Engineer: The site on this stress-response A/B barrel domain-containing protein is largely helical and mixes acidic side chains and lysines with prolines and other nonpolar residues. A binder has to cover the greasy parts without burying unpaired charges. Ours is a nanobody, numbered sequentially rather than by an antibody scheme.

Target: MPQIQRLTLFKIPDAADLDQALAAYAKLEANNQKDGKPYILQMKAYKLHEDERSQGYTLAARTVFASLDDMKYYDNDCPAHGELKATVKPLIKGGPPLVLYMDF

Starting binder: QVQLVESGGGLVQAGGSLRLSCAASGSIFSRRAFGWYRQAPGKQRELVAAIGVSGITNYADSVKGRFTISRDNAKNTVYLQMNSLKPGDTAVYYCNLLNWGGEDDFDYWGQGTQVTVSS

This is the structural model for those sequences.
């Protein structure tokens, strides 16, 4: 079964809010658990360079899961991801994040 | 599947207060993050307050300092205390799980509760 790579792109225009979102991803790395164990195989968030082709996206997060089931858990049941959403979602401007995932 | 029922809306004069309630059922409430949203006629639904699993809170600029989100895990309920209400707060208010959009399990919206602020 292939792993799943996910890219999540955010429009967060304020610089202080970007720092807050990066800190939220650091907390996700520390606190993510499924059945009492870390389950996100790789993760990192990046500030994006300014470019008109980026269409206003300012932050990219990369997460890797062992399976689609783990990604569903991440979206539906992971408390650490819920905490990240509560921190980050109010900071987003100009529409919802772009979520892309593929075999890896 | 999560079911969410909003209540507590009504007609109130500008400067007044209301407390909204969101009763959740059908899922593990204590492991979920929630938001209060509102939709005025002709406008898109917007997030006004968010509360995390640990109780961390965040607010839209338009309501910061006036609205307070809270949760009671023993009652599976999320609250929105709205103070210093303005006519611009008039909307249908909804609660929901926090999601990024397009997630099938989170596309359910309740009927909401109407808040009308008269001048």
């Amino acid at each position: 079964m292939p792993q799943i790579q996910r890219l999540t792109l955010f429009k967060i225009p304020d610089a202080a809010d970007l720092d807050q979102a990066l800190a939220a991803y650091a907390k996700l790395e520390a606190n993510n658990q499924k059945d009492g164990k870390p389950y996100i195989l790789q993760m990192k968030a990046y500030k994006l360079h300014e470019d008109e082709r980026s269409q206003g996206y300012t932050l990219a997060a990369r997460t890797v899961f062992a399976s689609l089931d783990d990604m569903k858990y991440y979206d539906n049941d992971c408390p650490a991801h819920g905490e990240l959403k509560a921190t980050v979602k109010p900071l987003i401007k100009g529409g919802p994040p772009l979520v892309l995932y593929m075999d890896f | 599947q999560v079911q969410l029922v909003e209540s507590g809306g009504g007609l109130v004069q500008a400067g007044g207060s209301l407390r909204l309630s969101c009763a959740a059922s059908g899922s593990i409430f204590s492991r979920r993050a929630f938001g209060w949203y509102r939709q005025a006629p002709g406008k898109q639904r917007e997030l006004v307050a968010a509360i995390g699993v640990s109780g961390i809170t965040n607010y839209a600029d338009s309501v910061k300092g006036r609205f307070t989100i809270s949760r009671d895990n023993a009652k599976n309920t999320v609250y929105l205390q709205m103070n210093s209400l303005k006519p611009g707060d008039t909307a249908v208010y909804y609660c929901n799980l926090l999601n990024w959009g397009g997630e099938d399990d989170f596309d359910y919206w309740g009927q909401g509760t109407q808040v009308t602020v008269s001048s």

Analyst: All structures and outcomes here are computed, and no experiment backs them. At the start, binder R32 in CDR1 pairs with target D77, and binder S54 in CDR2 hydrogen-bonds to target E83. In CDR3, W100 lies among target F10, L84, K85, V88, K89, I92 and P97. Each variant is compared with the baseline, the best design so far.

Engineer: Does R32S/N58I/E103D cost us anything in binding?

Analyst: Yes, predicted binding falls sharply. Binder S32 loses arginine's links to target N76 and D77, and the shorter D103 in CDR3 loses the salt bridge to target K85. The binder docks differently, with its CDR2 residue 58 moving from target P90 to P79, G82 and E83. The lost charge pairs may have helped orient it.

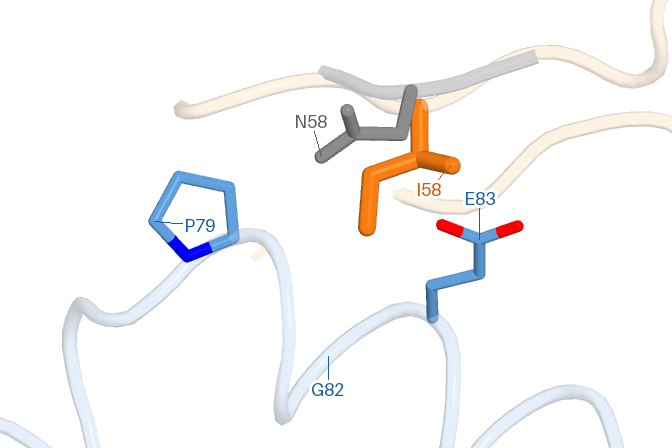
N58I near target P79, G82 and E83, with the old binder laid onto the new pose, the old side chain gray, the new orange and target residues blue. These views use one predicted model apiece and draw its polar contacts as dashes; the description keeps to bonds found in a majority of the models.

Engineer: How would you categorise N99D: affinity-enhancing, affinity-reducing or affinity-neutral?

Analyst: Affinity-neutral in the prediction, so the baseline stays. This CDR3 residue hydrogen-bonds to target K89 through its backbone, which probably explains why either side chain serves.

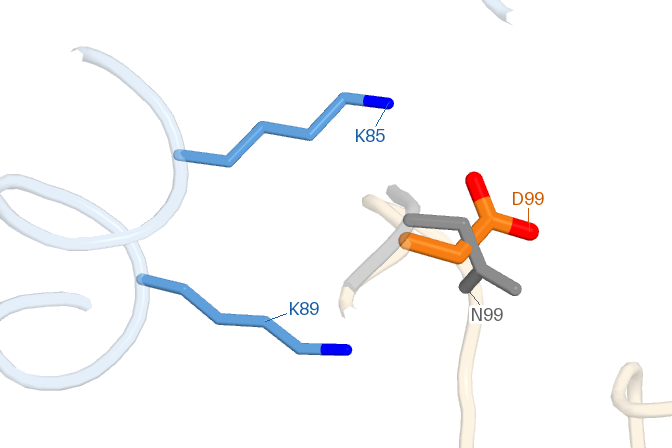
N99D with target K85 and K89.

Engineer: I need a binder at least as good as the baseline. Does A50V/L98F clear that bar?

Analyst: No, it is predicted to fall far short. In the baseline, CDR2's A50 rests against target A86 and P90, and CDR3's L98 against target K85 and A86. Larger side chains may crowd this shared patch, but the variant cannot be placed reliably enough to tell.

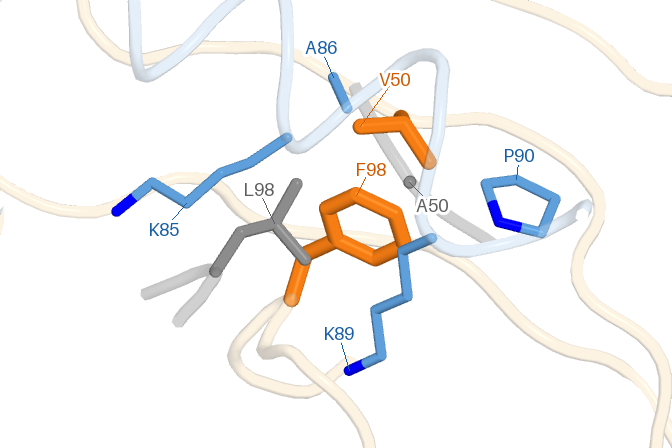
A50V/L98F with target K85, A86, K89 and P90.

Engineer: Is there a binding cost to V53P?

Analyst: No, it gains predicted binding and becomes the baseline. Valine in CDR2 touched target P79 and made a backbone hydrogen bond to E83. Proline gives up that bond but lies against target P79, G82 and E83, while binder R31 gains contact with P79. The ring plausibly fits the shallow surface at the glycine and stiffens the loop.

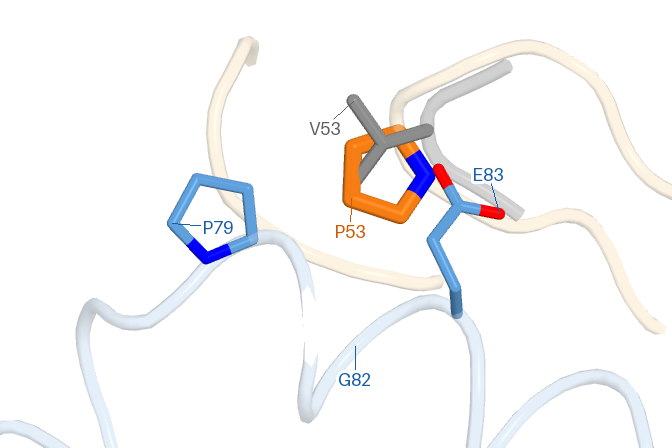
V53P with target P79, G82 and E83.

Engineer: Which way does N58Y/D104K move affinity?

Analyst: Steeply down, as modelled. Binder Y58 still meets target P90 but lacks asparagine's hydrogen bond to the target T87 backbone, and binder L47 and A50 lose contacts too. CDR3 position 104 has no stable contact before or after, which points toward the tyrosine, though the charge reversal could contribute.

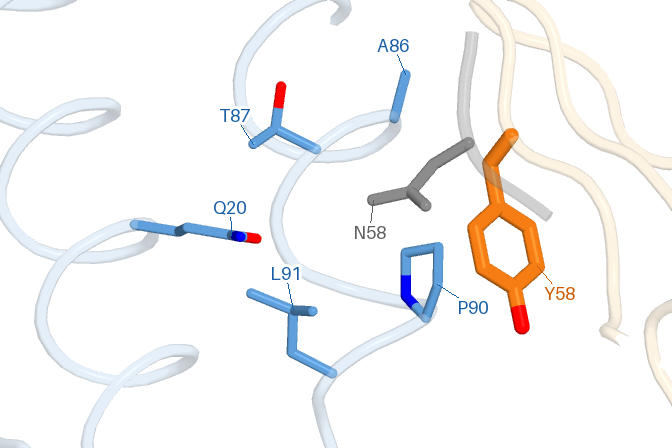
N58Y with target Q20, A86, T87, P90 and L91.

Engineer: Does I28D/R31T at least match the baseline?

Analyst: Yes, it surpasses it in predicted binding, and both CDR1 mutations carry forward. Binder I28 only grazed target D77, D28 has no lasting contact, and T31 keeps the contact with target P79. Farther away, binder N58 gains contact with target T87, W100 nestles against target H81, and the G101 backbone bonds to target K89. The local contacts don't explain the gain, and neither mutation can be credited alone.

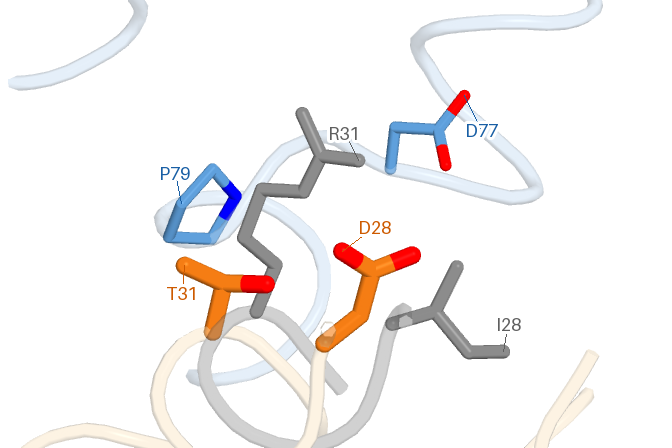
I28D/R31T with target D77 and P79.

Engineer: Do we give up any binding with L98I/N99L?

Analyst: Yes, computed binding drops. Binder L99 keeps the backbone bond to target K89, but I98 loses leucine's contact with target A86 and its backbone bond to K85. Binder G101 also lets go of K89. Isoleucine branches nearer the backbone, which may unseat CDR3.

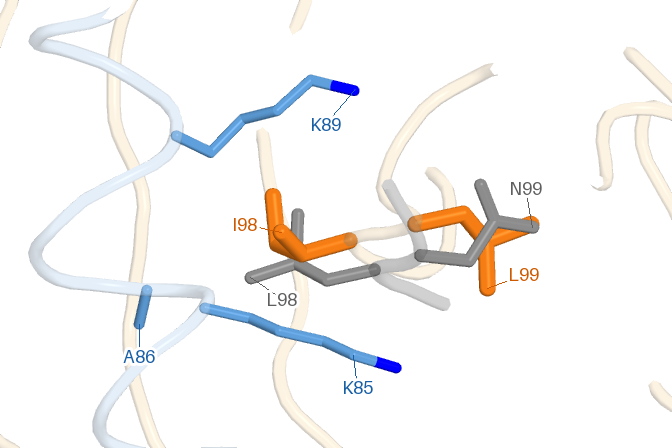
L98I/N99L with target K85, A86 and K89.

Engineer: What category does I51T/G52I fall into?

Analyst: Strongly affinity-reducing, by prediction. In CDR2, I51 skimmed target A86, and G52 skimmed G82, E83 and A86. Now T51 has no regular partner, I52 meets target D77 and P79, and the binder shifts, breaking its R32 links to target N76 and D77. There is probably little room for a side chain where the glycine sits.

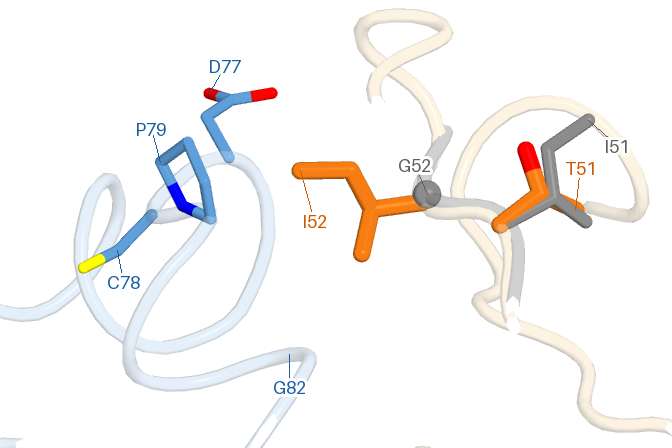
I51T/G52I with target D77, C78, P79 and G82, the old binder laid onto the new pose.

Engineer: Is T31P/N58L as good as the baseline?

Analyst: No, its expected binding is far weaker. Binder residue 31 moves from target P79 to D77. Binder L58 retains target P90, but although leucine is about asparagine's size, its side chain cannot hydrogen-bond to target T87. Binder A50 also leaves target A86 and P90. Either mutation could be responsible.

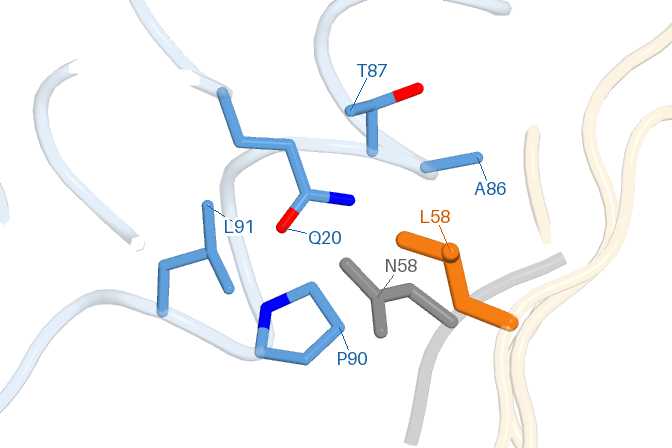
N58L with target Q20, A86, T87, P90 and L91.

Engineer: Does T31A/N58D cost us binding?

Analyst: Yes, the predicted loss is large. Binder A31 likewise trades target P79 for D77, and D58 keeps only target P90. Aspartate has asparagine's shape but cannot donate a hydrogen bond to a backbone carbonyl, suggesting that target T87 needs a donor. The accompanying mutation again clouds the attribution.

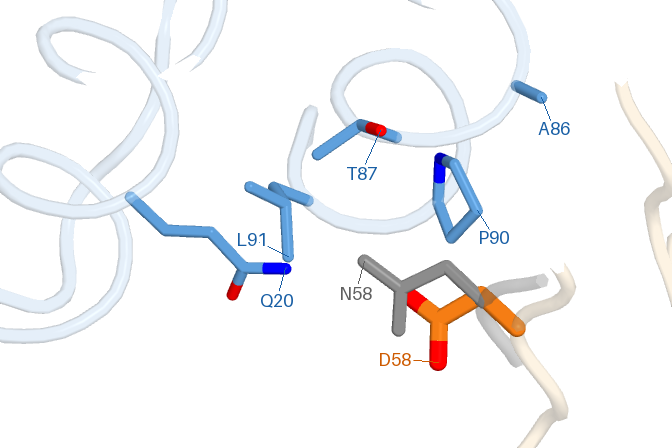
N58D with target Q20, A86, T87, P90 and L91.

Engineer: Is A50V/S54N enhancing, reducing or neutral?

Analyst: It greatly reduces modelled affinity. Binder V50 touches target A86 but loses P90. Binder N54 keeps the backbone bond to target E83 without serine's side-chain bond, and N58 separates from target T87. Both replacements are larger, so they may prop CDR2 away from the helix.

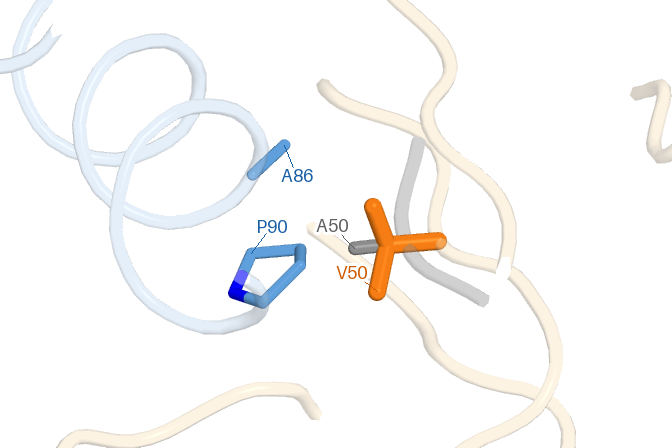
A50V with target A86 and P90.

Engineer: Does R32H/P53K clear the bar?

Analyst: No, it misses by a wide margin in predicted binding. Histidine, shorter than arginine and mostly uncharged, loses binder position 32's links to target N76 and D77. The pose shifts, and binder K53 meets those two residues instead of target P79, G82 and E83. Losing both a charge pair and the proline's fit likely explains it.

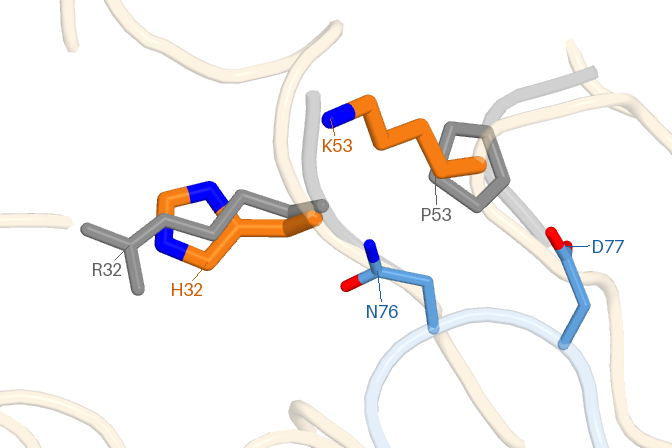
R32H/P53K with target N76 and D77, the old binder laid onto the new pose.

Engineer: Is any binding lost with G102R?

Analyst: No, predicted binding holds, and the baseline is unchanged. In CDR3, arginine leans on target P96, which glycine only brushed, and binder E103 gains a salt bridge to target K89. These extra contacts bring no clear benefit.

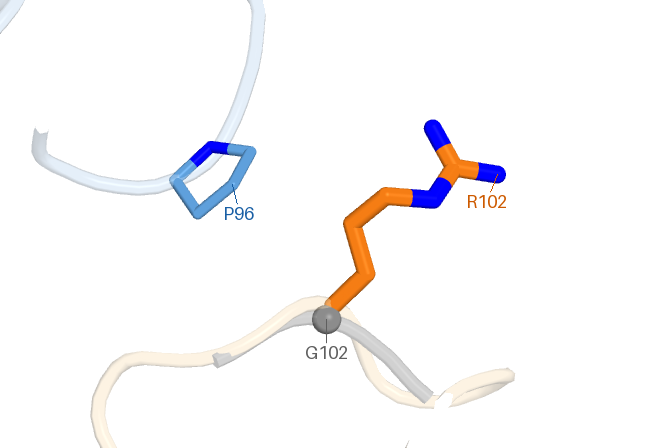
G102R with target P96.

Engineer: How do you classify T31H/R32Q/L98P?

Analyst: As heavily affinity-reducing in the computation. Binder H31 adds a hydrogen bond to the target D77 backbone, while neutral Q32 keeps the bond to target N76 but loses the salt bridge. Binder P98 scarcely reaches the target and lacks the backbone bond to K85. The losses in two loops probably outweigh the additions.

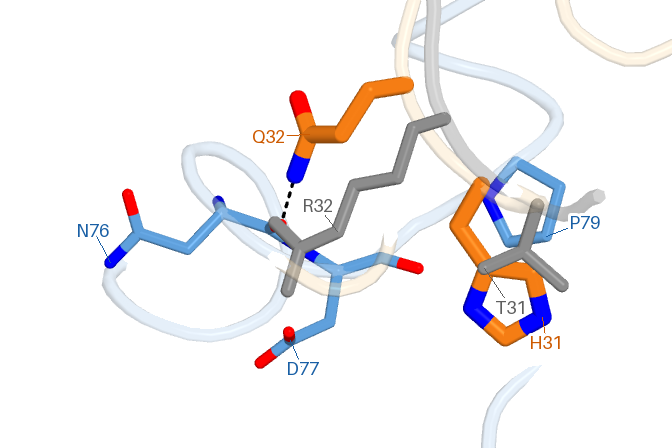
T31H/R32Q with target N76, D77 and P79.

Engineer: Does R32K/Y59F/G102R measure up to the baseline?

Analyst: Yes, it is predicted to bind better, and all three mutations carry forward. Binder K32 preserves the links to target N76 and D77, and CDR2's F59 grazes target P90 as tyrosine did. Binder R102 meets target P96, while E103 and framework D61 gain salt bridges to target K89 and K93, respectively. Since G102R alone was neutral, the gain seems to need at least one of the other mutations.

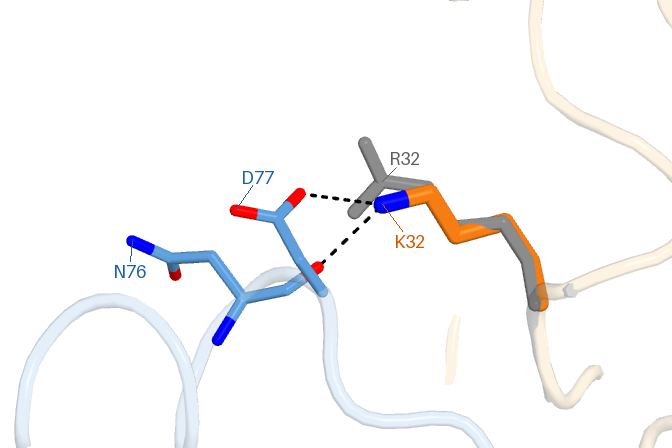
R32K with target N76 and D77.

Engineer: Do we pay anything for T31V/F59W?

Analyst: Yes, expected binding weakens. Binder V31 touches target D77 as well as P79, W59 loses the faint contact with target P90, and N58 fits less closely against target T87. Binder D28 also comes near target D77, so repulsion between the acids may contribute.

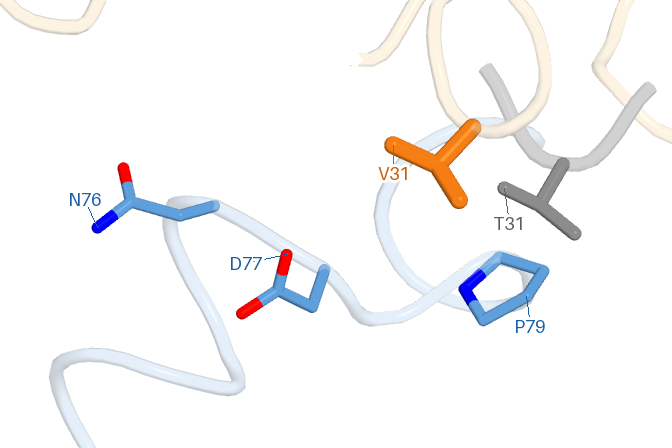
T31V with target N76, D77 and P79.

Engineer: Where does L98W land on affinity?

Analyst: Much lower, as predicted. Tryptophan keeps leucine's partners, target K85 and A86, and adds K89 and P90. However, binder A50 comes off target A86 and P90, and N58 bonds to the backbone of target A86 instead of T87. The big ring seems to win its contacts by displacing CDR2.

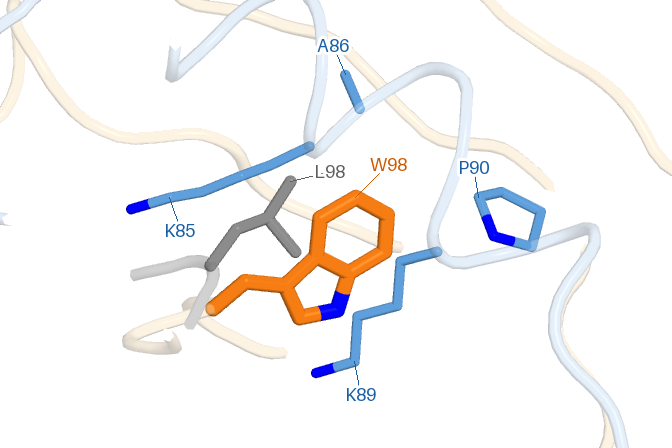
L98W with target K85, A86, K89 and P90.

Engineer: Does L98M/R102Q reach the baseline?

Analyst: No, computed binding is far below it. Binder M98 meets target K89 instead of K85 and A86, Q102 leaves target P96, and N58 loses its bond to target T87. Because glycine and arginine fared alike at 102, the flexible methionine is the likelier cause.

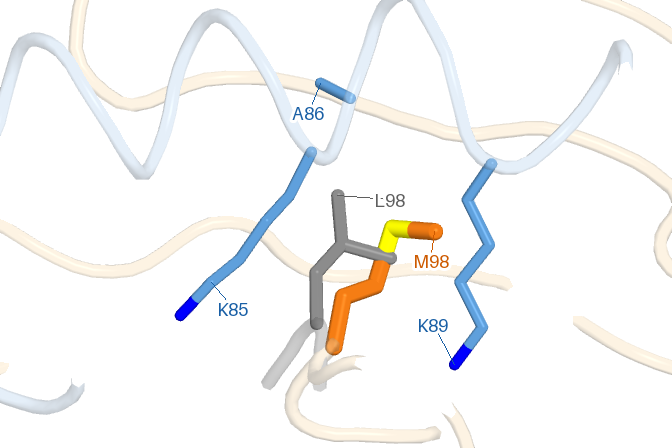
L98M with target K85, A86 and K89.

Engineer: Does I51P/L98I cost us anything?

Analyst: Yes, a great deal of predicted binding. Binder I98 again exchanges target A86 for K89, while position 51 stays at the fringe of A86. The pose shifts, parting binder N58 from target T87 and binder D61 from target K93. Proline may distort the start of CDR2, compounding a poorer fit at 98.

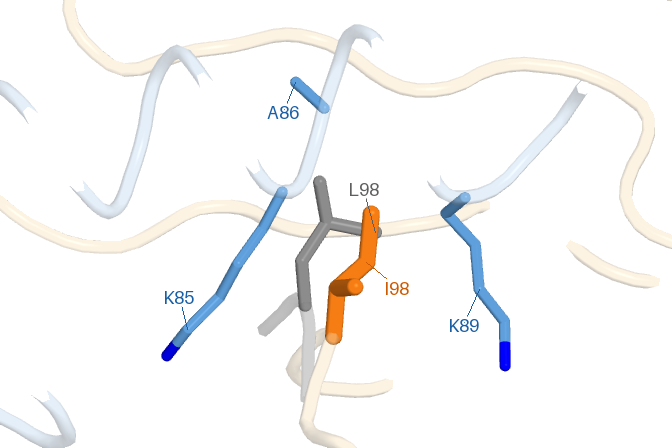
L98I with target K85, A86 and K89.

Engineer: Which design is best overall?

Analyst: The one carrying I28D/R31T/R32K/V53P/Y59F/G102R. Its interface is confidently modelled, and it is predicted to bind far better than the start.

Final binder: QVQLVESGGGLVQAGGSLRLSCAASGSDFSTKAFGWYRQAPGKQRELVAAIGPSGITNFADSVKGRFTISRDNAKNTVYLQMNSLKPGDTAVYYCNLLNWGREDDFDYWGQGTQVTVSS

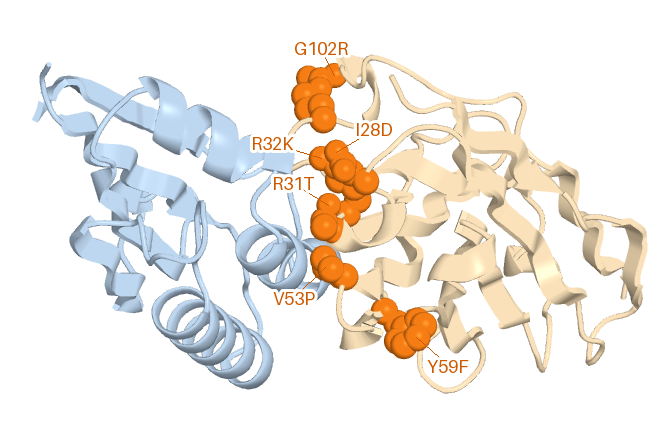
The final complex, with the target pale blue, the binder pale orange and side chains that differ from the start as orange spheres.

Engineer: What does this target want from a binder?

Analyst: The predictions favor a long, positive side chain at binder position 32, facing target D77, with T31 against target P79. In CDR2 they favor compact residues along the helix: A50, G52, P53 over target G82, and S54 offering its hydroxyl to target E83. Binder N58 supplies an amide for the target T87 backbone. Apart from the proline, these preferences are inferred from combined mutations.

In CDR3, they favor leucine at 98 against target K85 and A86, since every variant replacing it fared worse. Binder W100 covers a broad, largely nonpolar patch, though it was never varied, and the backbone on either side holds target K89. Binder D61 and E103 pair with target lysines.

The predictions argue against added bulk at binder positions 50, 52 and 98, removing the charge at 32, or replacing the amide at 58. Extra contacts at one residue are a poor trade when they pull its neighbours off the helix.